Engineer: The target is a DUF1842 domain-containing protein from Betaproteobacteria, possibly just one domain of it: MAAHTASASFTDAIYAISASLPATYDAAGYGATAMTYTTIGSVESFMAYGSKRNINKFSPIKGAVEKTKGAPDYGDGDLVVADIPADAGQIILAAAELSPNHYSMKITYSDGEVHYLDVIVAGWQMSSGKEGDTMKRTANLGICKKPVIVAAP

The starting design is a 69-residue minibinder: SAYLVLIIDKDGNAILKPPGQPPVRMKLSPEQRLFSPNARRMIAASKGNPQLRIREEDGYYIIEVRPDN

Predicted starting complex, target first:
């Protein structure tokens, strides 16, 4: 078996969450020993994230449509897990939804690359999977700062 | 190691004590009180999980979550 750093799979990534905020929003801050992360078990899917800006349009009476860039939006979407009531990471997700605070996420991909996210959790919803399957939970996340990427060692 | 602590009373009042951050007080909606109806499942499922301590004391549910080592 070989670990291949050129290709990574979402199903192999480790998703972890912390109720702590980094002292600085960079690799050093998120990776500091004071930042304590708890793995979220049974993640089935995770949203797209990254920098995106809305395009604002203005249509003058004459001429072409004018366009400007809006503020950065780093994404909002869903984290879907199989519902495990006593999973430590899922308990933190449920608690984060109740809280106005930001949380920190650490995503470790199979090639060793790490992404750090500043998130808010705006939902913790029950949903069905396919017929006969266990229940699923969906956390609606907002990514509030530019993701920090740390290359594989 | 520092624990994240969540304390929920029978009326849905909750205190969340994240490590390194101020406590947060909140009122759980009836749907969010699924922690309370699920507590017996969570206590049973948490046995043998060193990251969790879940108990009921005097009408309170106390949930303590330890981060990864």
């Amino acid at each position: 078996m070989a670990a291949h750093t050129a290709s990574a799979s979402f199903t192999d990534a480790i998703y972890a969450i912390s109720a702590s905020l980094p002292a600085t929003y960079d690799a050093a801050g998120y990776g500091a020993t004071a930042m304590t992360y708890t793995t979220i078990g049974s993640v089935e899917s995770f949203m797209a994230y990254g920098s995106k800006r809305n395009i604002n349009k203005f249509s003058p009476i004459k001429g072409a449509v004018e366009k400007t860039k809006g503020a950065p939006d780093y994404g909002d979407g869903d984290l879907v897990v199989a519902d495990i009531p006593a999973d430590a990471g899922q308990i933190i997700l449920a608690a984060a939804e109740l809280s106005p605070n930001h949380y920190s996420m650490k995503i470790t991909y199979s090639d060793g690359e790490v992404h750090y996210l500043d998130v808010i959790v705006a939902g913790w919803q029950m949903s069905s999977g396919k017929e006969g399957d266990t229940m699923k939970r969906t956390a609606n996340l907002g990514i509030c700062k530019k993701p920090v990427i740390v290359a594989a060692p | 190691s520092a624990y994240l602590v969540l304390i929920i009373d029978k009326d849905g009042n909750a205190i969340l004590k994240p490590p390194g951050q101020p406590p947060v007080r909140m009122k759980l909606s009836p749907e969010q009180r699924l922690f309370s109806p699920n507590a017996r499942r969570m206590i049973a499922a948490s046995k043998g999980n060193p990251q969790l301590r879940i108990r009921e004391e005097d009408g309170y549910y106390i949930i303590e979550v330890r981060p990864d080592n």

How does it sit?

Analyst: Binder L4, L16, M42, L52, I63 and V65 cover a nonpolar helical patch formed by target A88, I91, I92 and A95. Binder M26 and L28 meet target L98, while D68 hydrogen-bonds to target Y37 and T39. All structures and binding changes here are computed, not measured.

Engineer: What does P19K do in the first trial?

Analyst: It is predicted to impair binding. The loop proline's backbone hydrogen-bonds to target S20, whereas the lysine variant has no reliable pose. Proline's rigidity may help here.

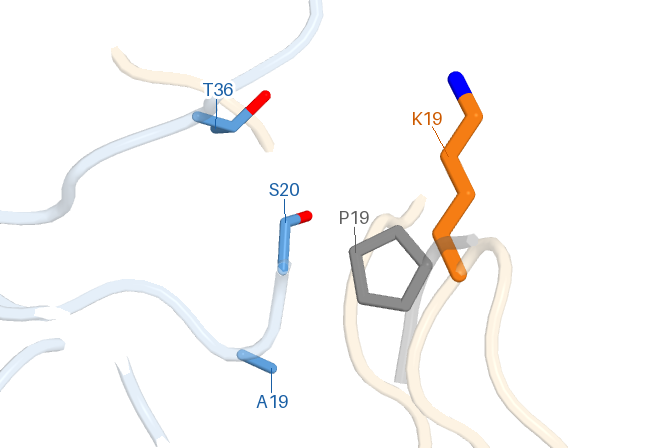
P19K near target A19, S20 and T36, with the old side chain gray, the new orange and target residues blue. Only one of the repeated predictions is pictured each time, with dashes for its possible hydrogen bonds; the discussion ignores those that don't recur across predictions.

Engineer: And P18V/V65P?

Analyst: The pair is predicted to destabilize the complex, leaving its placement uncertain. P18 only grazes the target, but V65 rests on target A88, I91 and I92. Proline lacks a backbone NH and could disrupt that strand, though neither substitution is tested alone.

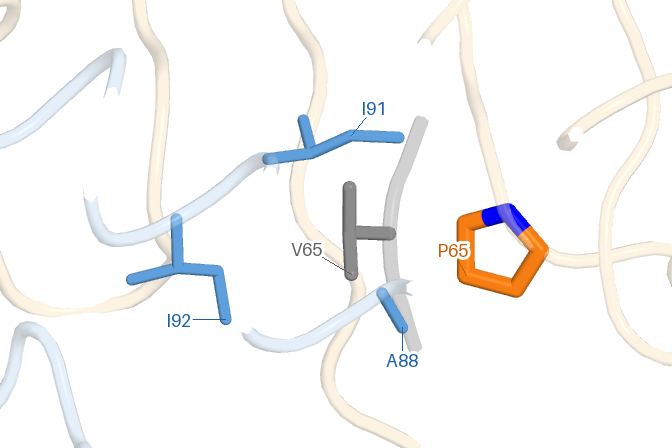
V65P overlaid on the earlier pose, with target A88, I91 and I92.

Engineer: What about L16F?

Analyst: Predicted binding is impaired. The strand leucine lies against target A95, and phenylalanine yields no dependable pose, perhaps because its ring fits poorly there.

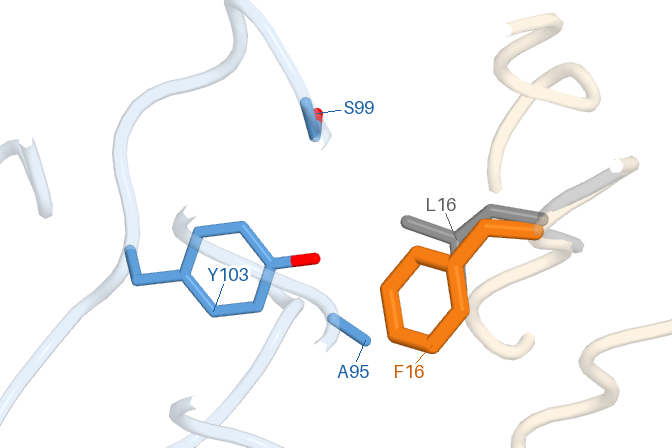
L16F overlaid on the earlier pose, with target A95, S99 and Y103.

Engineer: How does L28F/A45T fare?

Analyst: It is predicted to impair binding. Loop residue L28 meets target L98, and helical A45 skims target A86. Both grow, so crowding is possible, but the resulting pose is too uncertain to tell.

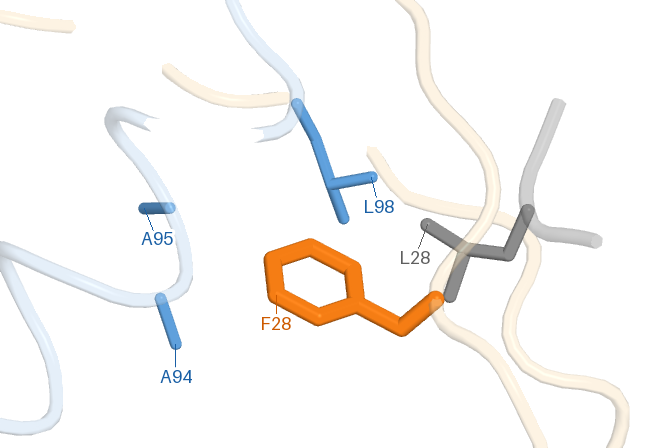
L28F beside target A94, A95 and L98.

Engineer: And F35M/A45K/D68K?

Analyst: These are predicted to destabilize the complex. F35 has no lasting target contact, A45 has little, and D68 lies along target Y37 to T39. With no trustworthy new pose, the cause stays open.

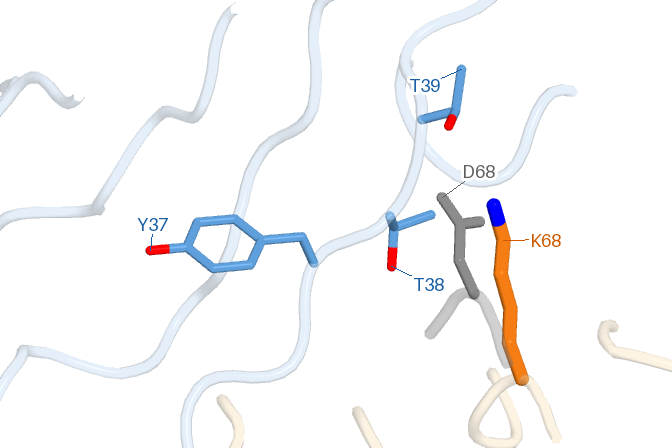
D68K overlaid on the earlier pose, with target Y37, T38 and T39.

Engineer: What happens with V24Q/L52F/P67R?

Analyst: The combination is predicted to impair binding, and no clear pose emerges. V24 originally touches target P100, L52 target A86, A88 and I91, and P67 target T36. Added polarity or bulk could spoil any of these fits.

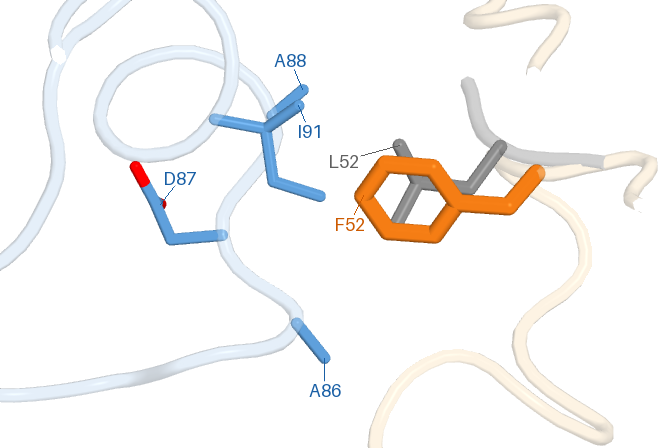
L52F beside target A86, D87, A88 and I91.

Engineer: And P18E/M42L?

Analyst: A large improvement in binding is predicted, making this the best design so far. Where proline hardly reached the target, E18 hydrogen-bonds to target S99, N101 and Y103 and rests against that tyrosine. A carboxylate suits these hydrogen-bond donors, though the substitutions share the credit. Helical L42 keeps target P85 and trades I91 for A86. Binder L16 also gains target S99, while Q32 loses its bond to target E97.

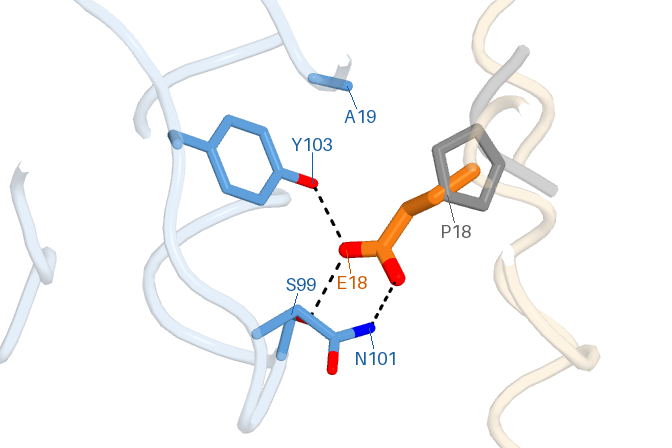
P18E among target A19, S99, N101 and Y103.

Engineer: On that design, what does L16M/S46T/L52M do?

Analyst: It is predicted to destabilize the complex greatly. M16 adds target L98 and T46 settles against target A86, but M52 loses A86, as does binder N49's hydrogen bond. Those losses, or methionine's flexibility, may outweigh the gains.

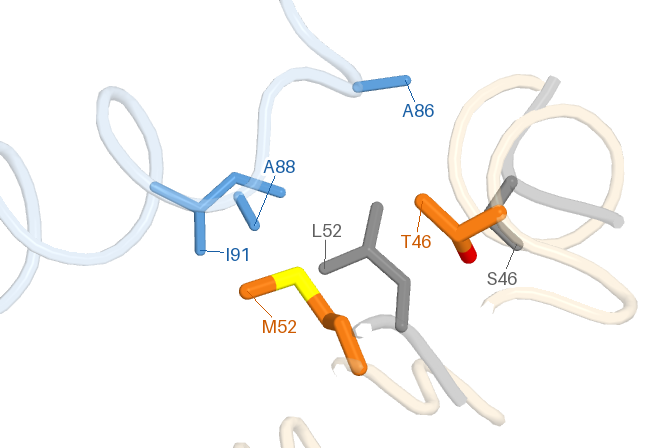
L52M and S46T beside target A86, A88 and I91.

Engineer: And Q21V/M26Q/L52Y?

Analyst: Predicted binding is severely impaired, with no reliable pose. Q21 now only brushes the target. Glutamine replaces the nonpolar M26 against target L98, and tyrosine may crowd L52's site, so either could contribute.

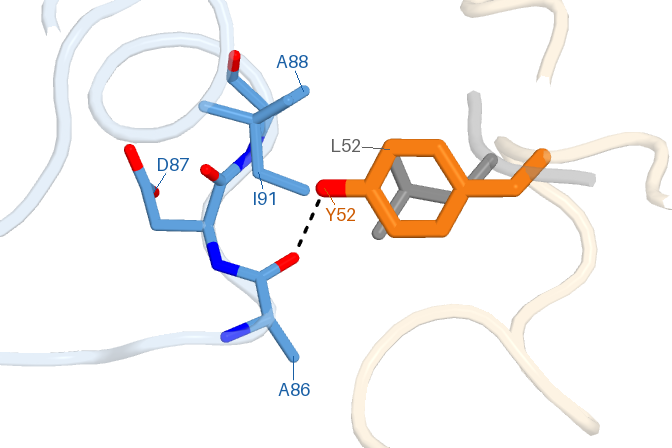
L52Y beside target A86, D87, A88 and I91.

Engineer: What about L4Y/L16N?

Analyst: This pair is predicted to impair binding sharply. Strand position 4 moves from target A95 and Y103 to A19 and I92. N16 hydrogen-bonds to target Y103 but leaves A95 and S99, and binder Q51 loses target A88. New contacts around target A19 apparently cannot replace the leucines covering A95.

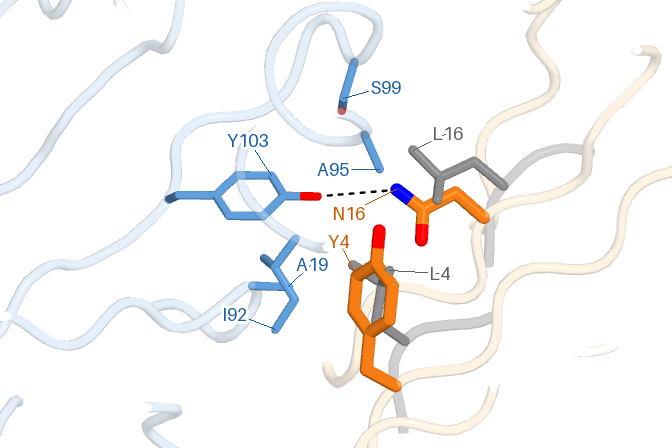
L4Y and L16N with target A19, I92, A95, S99 and Y103.

Engineer: And E18T/N49S?

Analyst: The complex is predicted to be strongly destabilized, its pose uncertain. The shorter side chains probably cannot reproduce E18's bonds to target S99, N101 and Y103 or N49's to the target A86 backbone. Their effects are not separated.

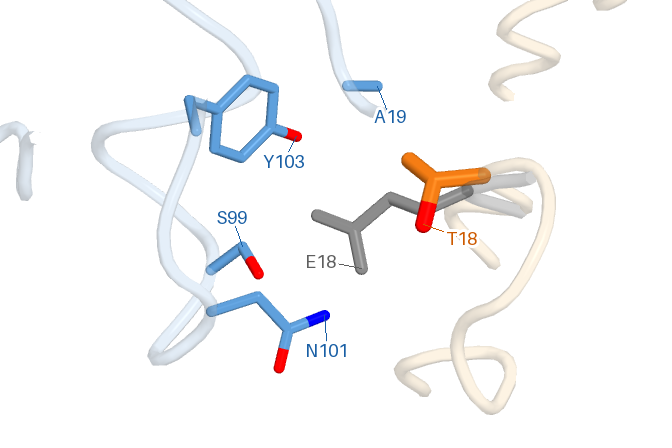
E18T among target A19, S99, N101 and Y103.

Engineer: What does D68I do?

Analyst: Predicted binding is essentially unchanged, so D68 stays. Isoleucine keeps none of the contacts with target Y37, T38 and T39, suggesting this terminal attachment contributes little.

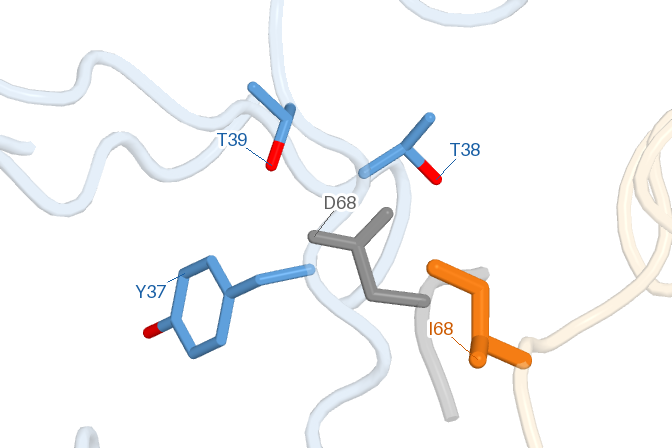
D68I beside target Y37, T38 and T39.

Engineer: And Q32K?

Analyst: It is predicted to leave stability about the same and is not kept. The loop glutamine skims target L98, while lysine forms a salt bridge with target E97. Competition from water may offset that attraction.

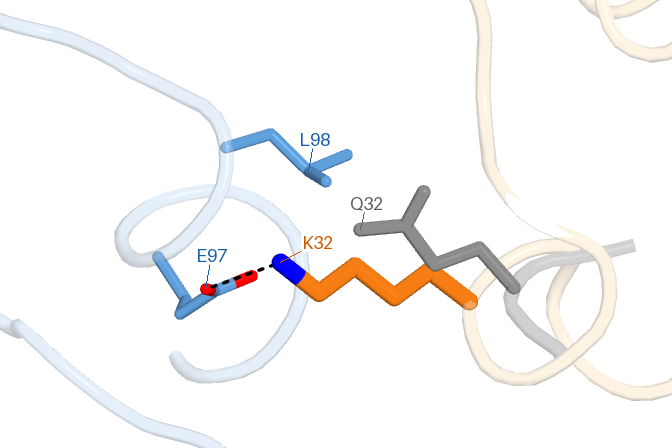
Q32K near target E97 and L98.

Engineer: How about Q21F/L42I?

Analyst: These substitutions are predicted to impair binding. F21 presses more closely on target L21 and N101, but I42 loses target A86, retaining P85. Isoleucine's branching near the backbone may suit this helix less well, though the ring could also be responsible.

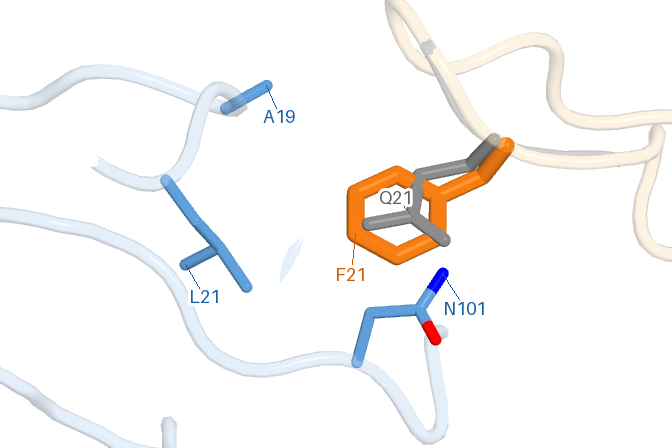
Q21F beside target A19, L21 and N101.

Engineer: And Y3E?

Analyst: It is predicted to improve binding and becomes the best design so far. Tyrosine makes no persistent target contact from this first strand. Glutamate hydrogen-bonds to target S18, T36 and the A19 backbone, and leans on A19. Hydroxyls and a backbone amide are natural carboxylate partners, which likely explains the gain.

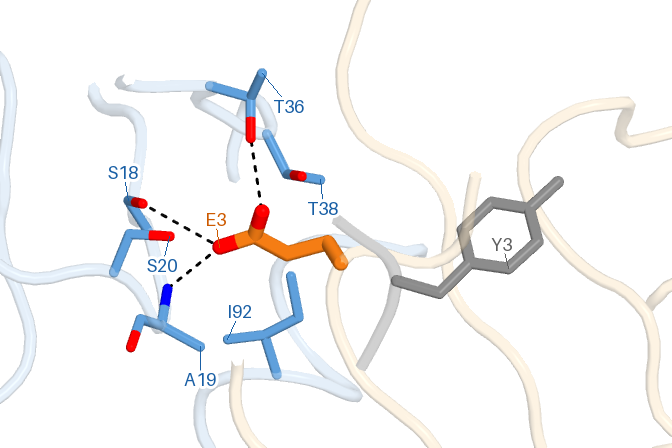
Y3E among target S18, A19, S20, T36, T38 and I92.

Engineer: What follows from L34P?

Analyst: Predicted binding hardly changes, and leucine stays. Proline gives up this loop's contact with target A94, which seems dispensable.

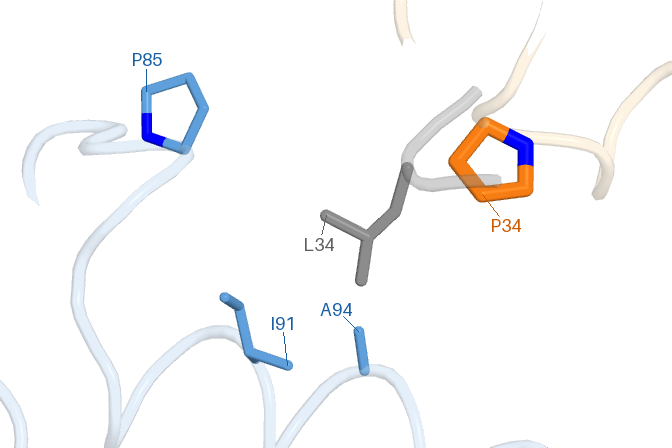
L34P near target P85, I91 and A94.

Engineer: And L34P/G48R/Y61L?

Analyst: Together they are predicted to stabilize the complex, and all are carried forward. P34 again leaves target A94, helix position 48 and strand position 61 have no steady target contact before or after, and binder L16 loses target S99. The contacts do not explain the gain. Since L34P alone is neutral, the other substitutions presumably matter.

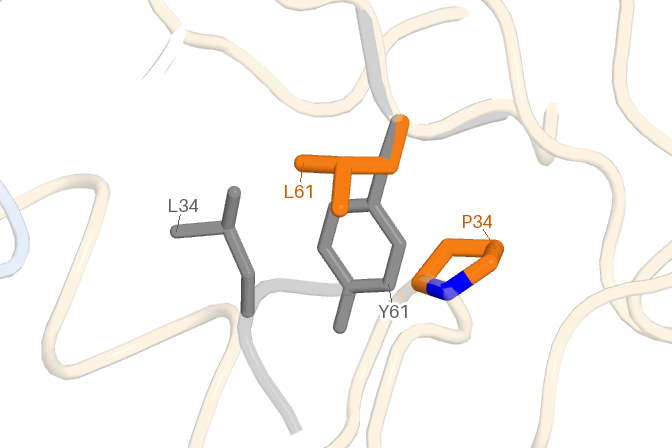
L34P and Y61L, with the old binder overlaid on the new pose and no target residue close enough to draw.

Engineer: What does P19K do in this design?

Analyst: Binding is predicted to stay about level, so proline remains. P19 rests on target A19, while K19 hydrogen-bonds to target T36 and, through its backbone, S20. Binder E3 and E18 gain contacts, but L42 loses target A86. The earlier penalty is absent, perhaps because the glutamates now secure this region.

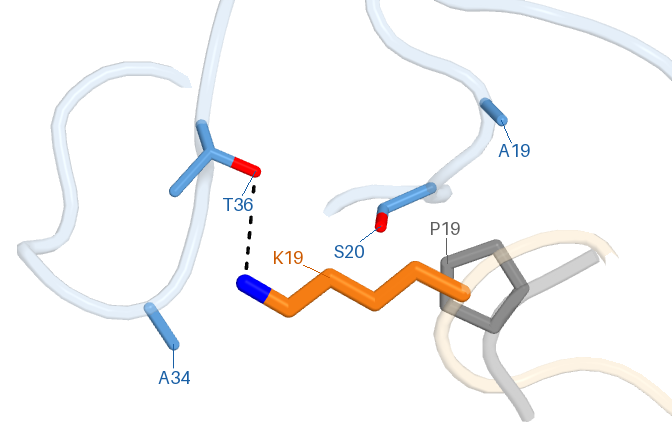
P19K near target A19, S20, A34 and T36.

Engineer: Which design is best overall?

Analyst: The one carrying Y3E/P18E/L34P/M42L/G48R/Y61L, which has a confidently modelled interface and is predicted to bind far better than the start: SAELVLIIDKDGNAILKEPGQPPVRMKLSPEQRPFSPNARRLIAASKRNPQLRIREEDGYLIIEVRPDN

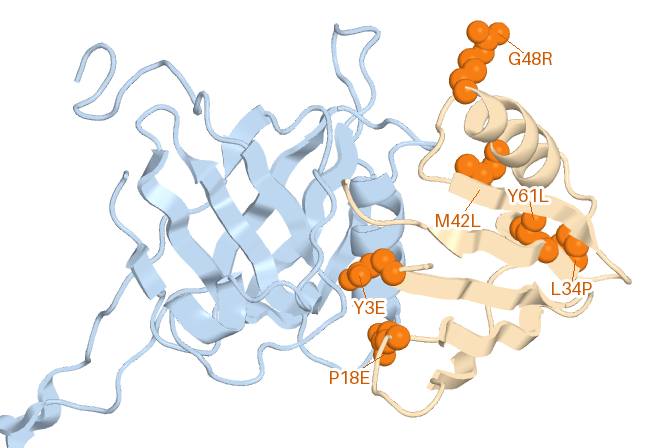
The final complex, with the target pale blue, the binder pale orange and substituted side chains as orange spheres.

Engineer: What does this target want from a binder?

Analyst: The predictions favor a nonpolar center flanked by hydrogen-bond acceptors. Binder L4, L16, L52 and V65 cover target A88, I91, I92 and A95, with L42 on target P85 and A86, and M26 and L28 on target L98. At the edges they favor glutamate at binder position 3, facing target S18, A19 and T36, and at 18, facing target S99, N101 and Y103, with binder N49 reaching the target A86 backbone.

They disfavor aromatic or polar replacements in the center, methionines at 16 and 52, and shorter side chains at 18 and 49, although most of that evidence comes from combined substitutions. Contacts at binder positions 32, 34 and 68 make little predicted difference.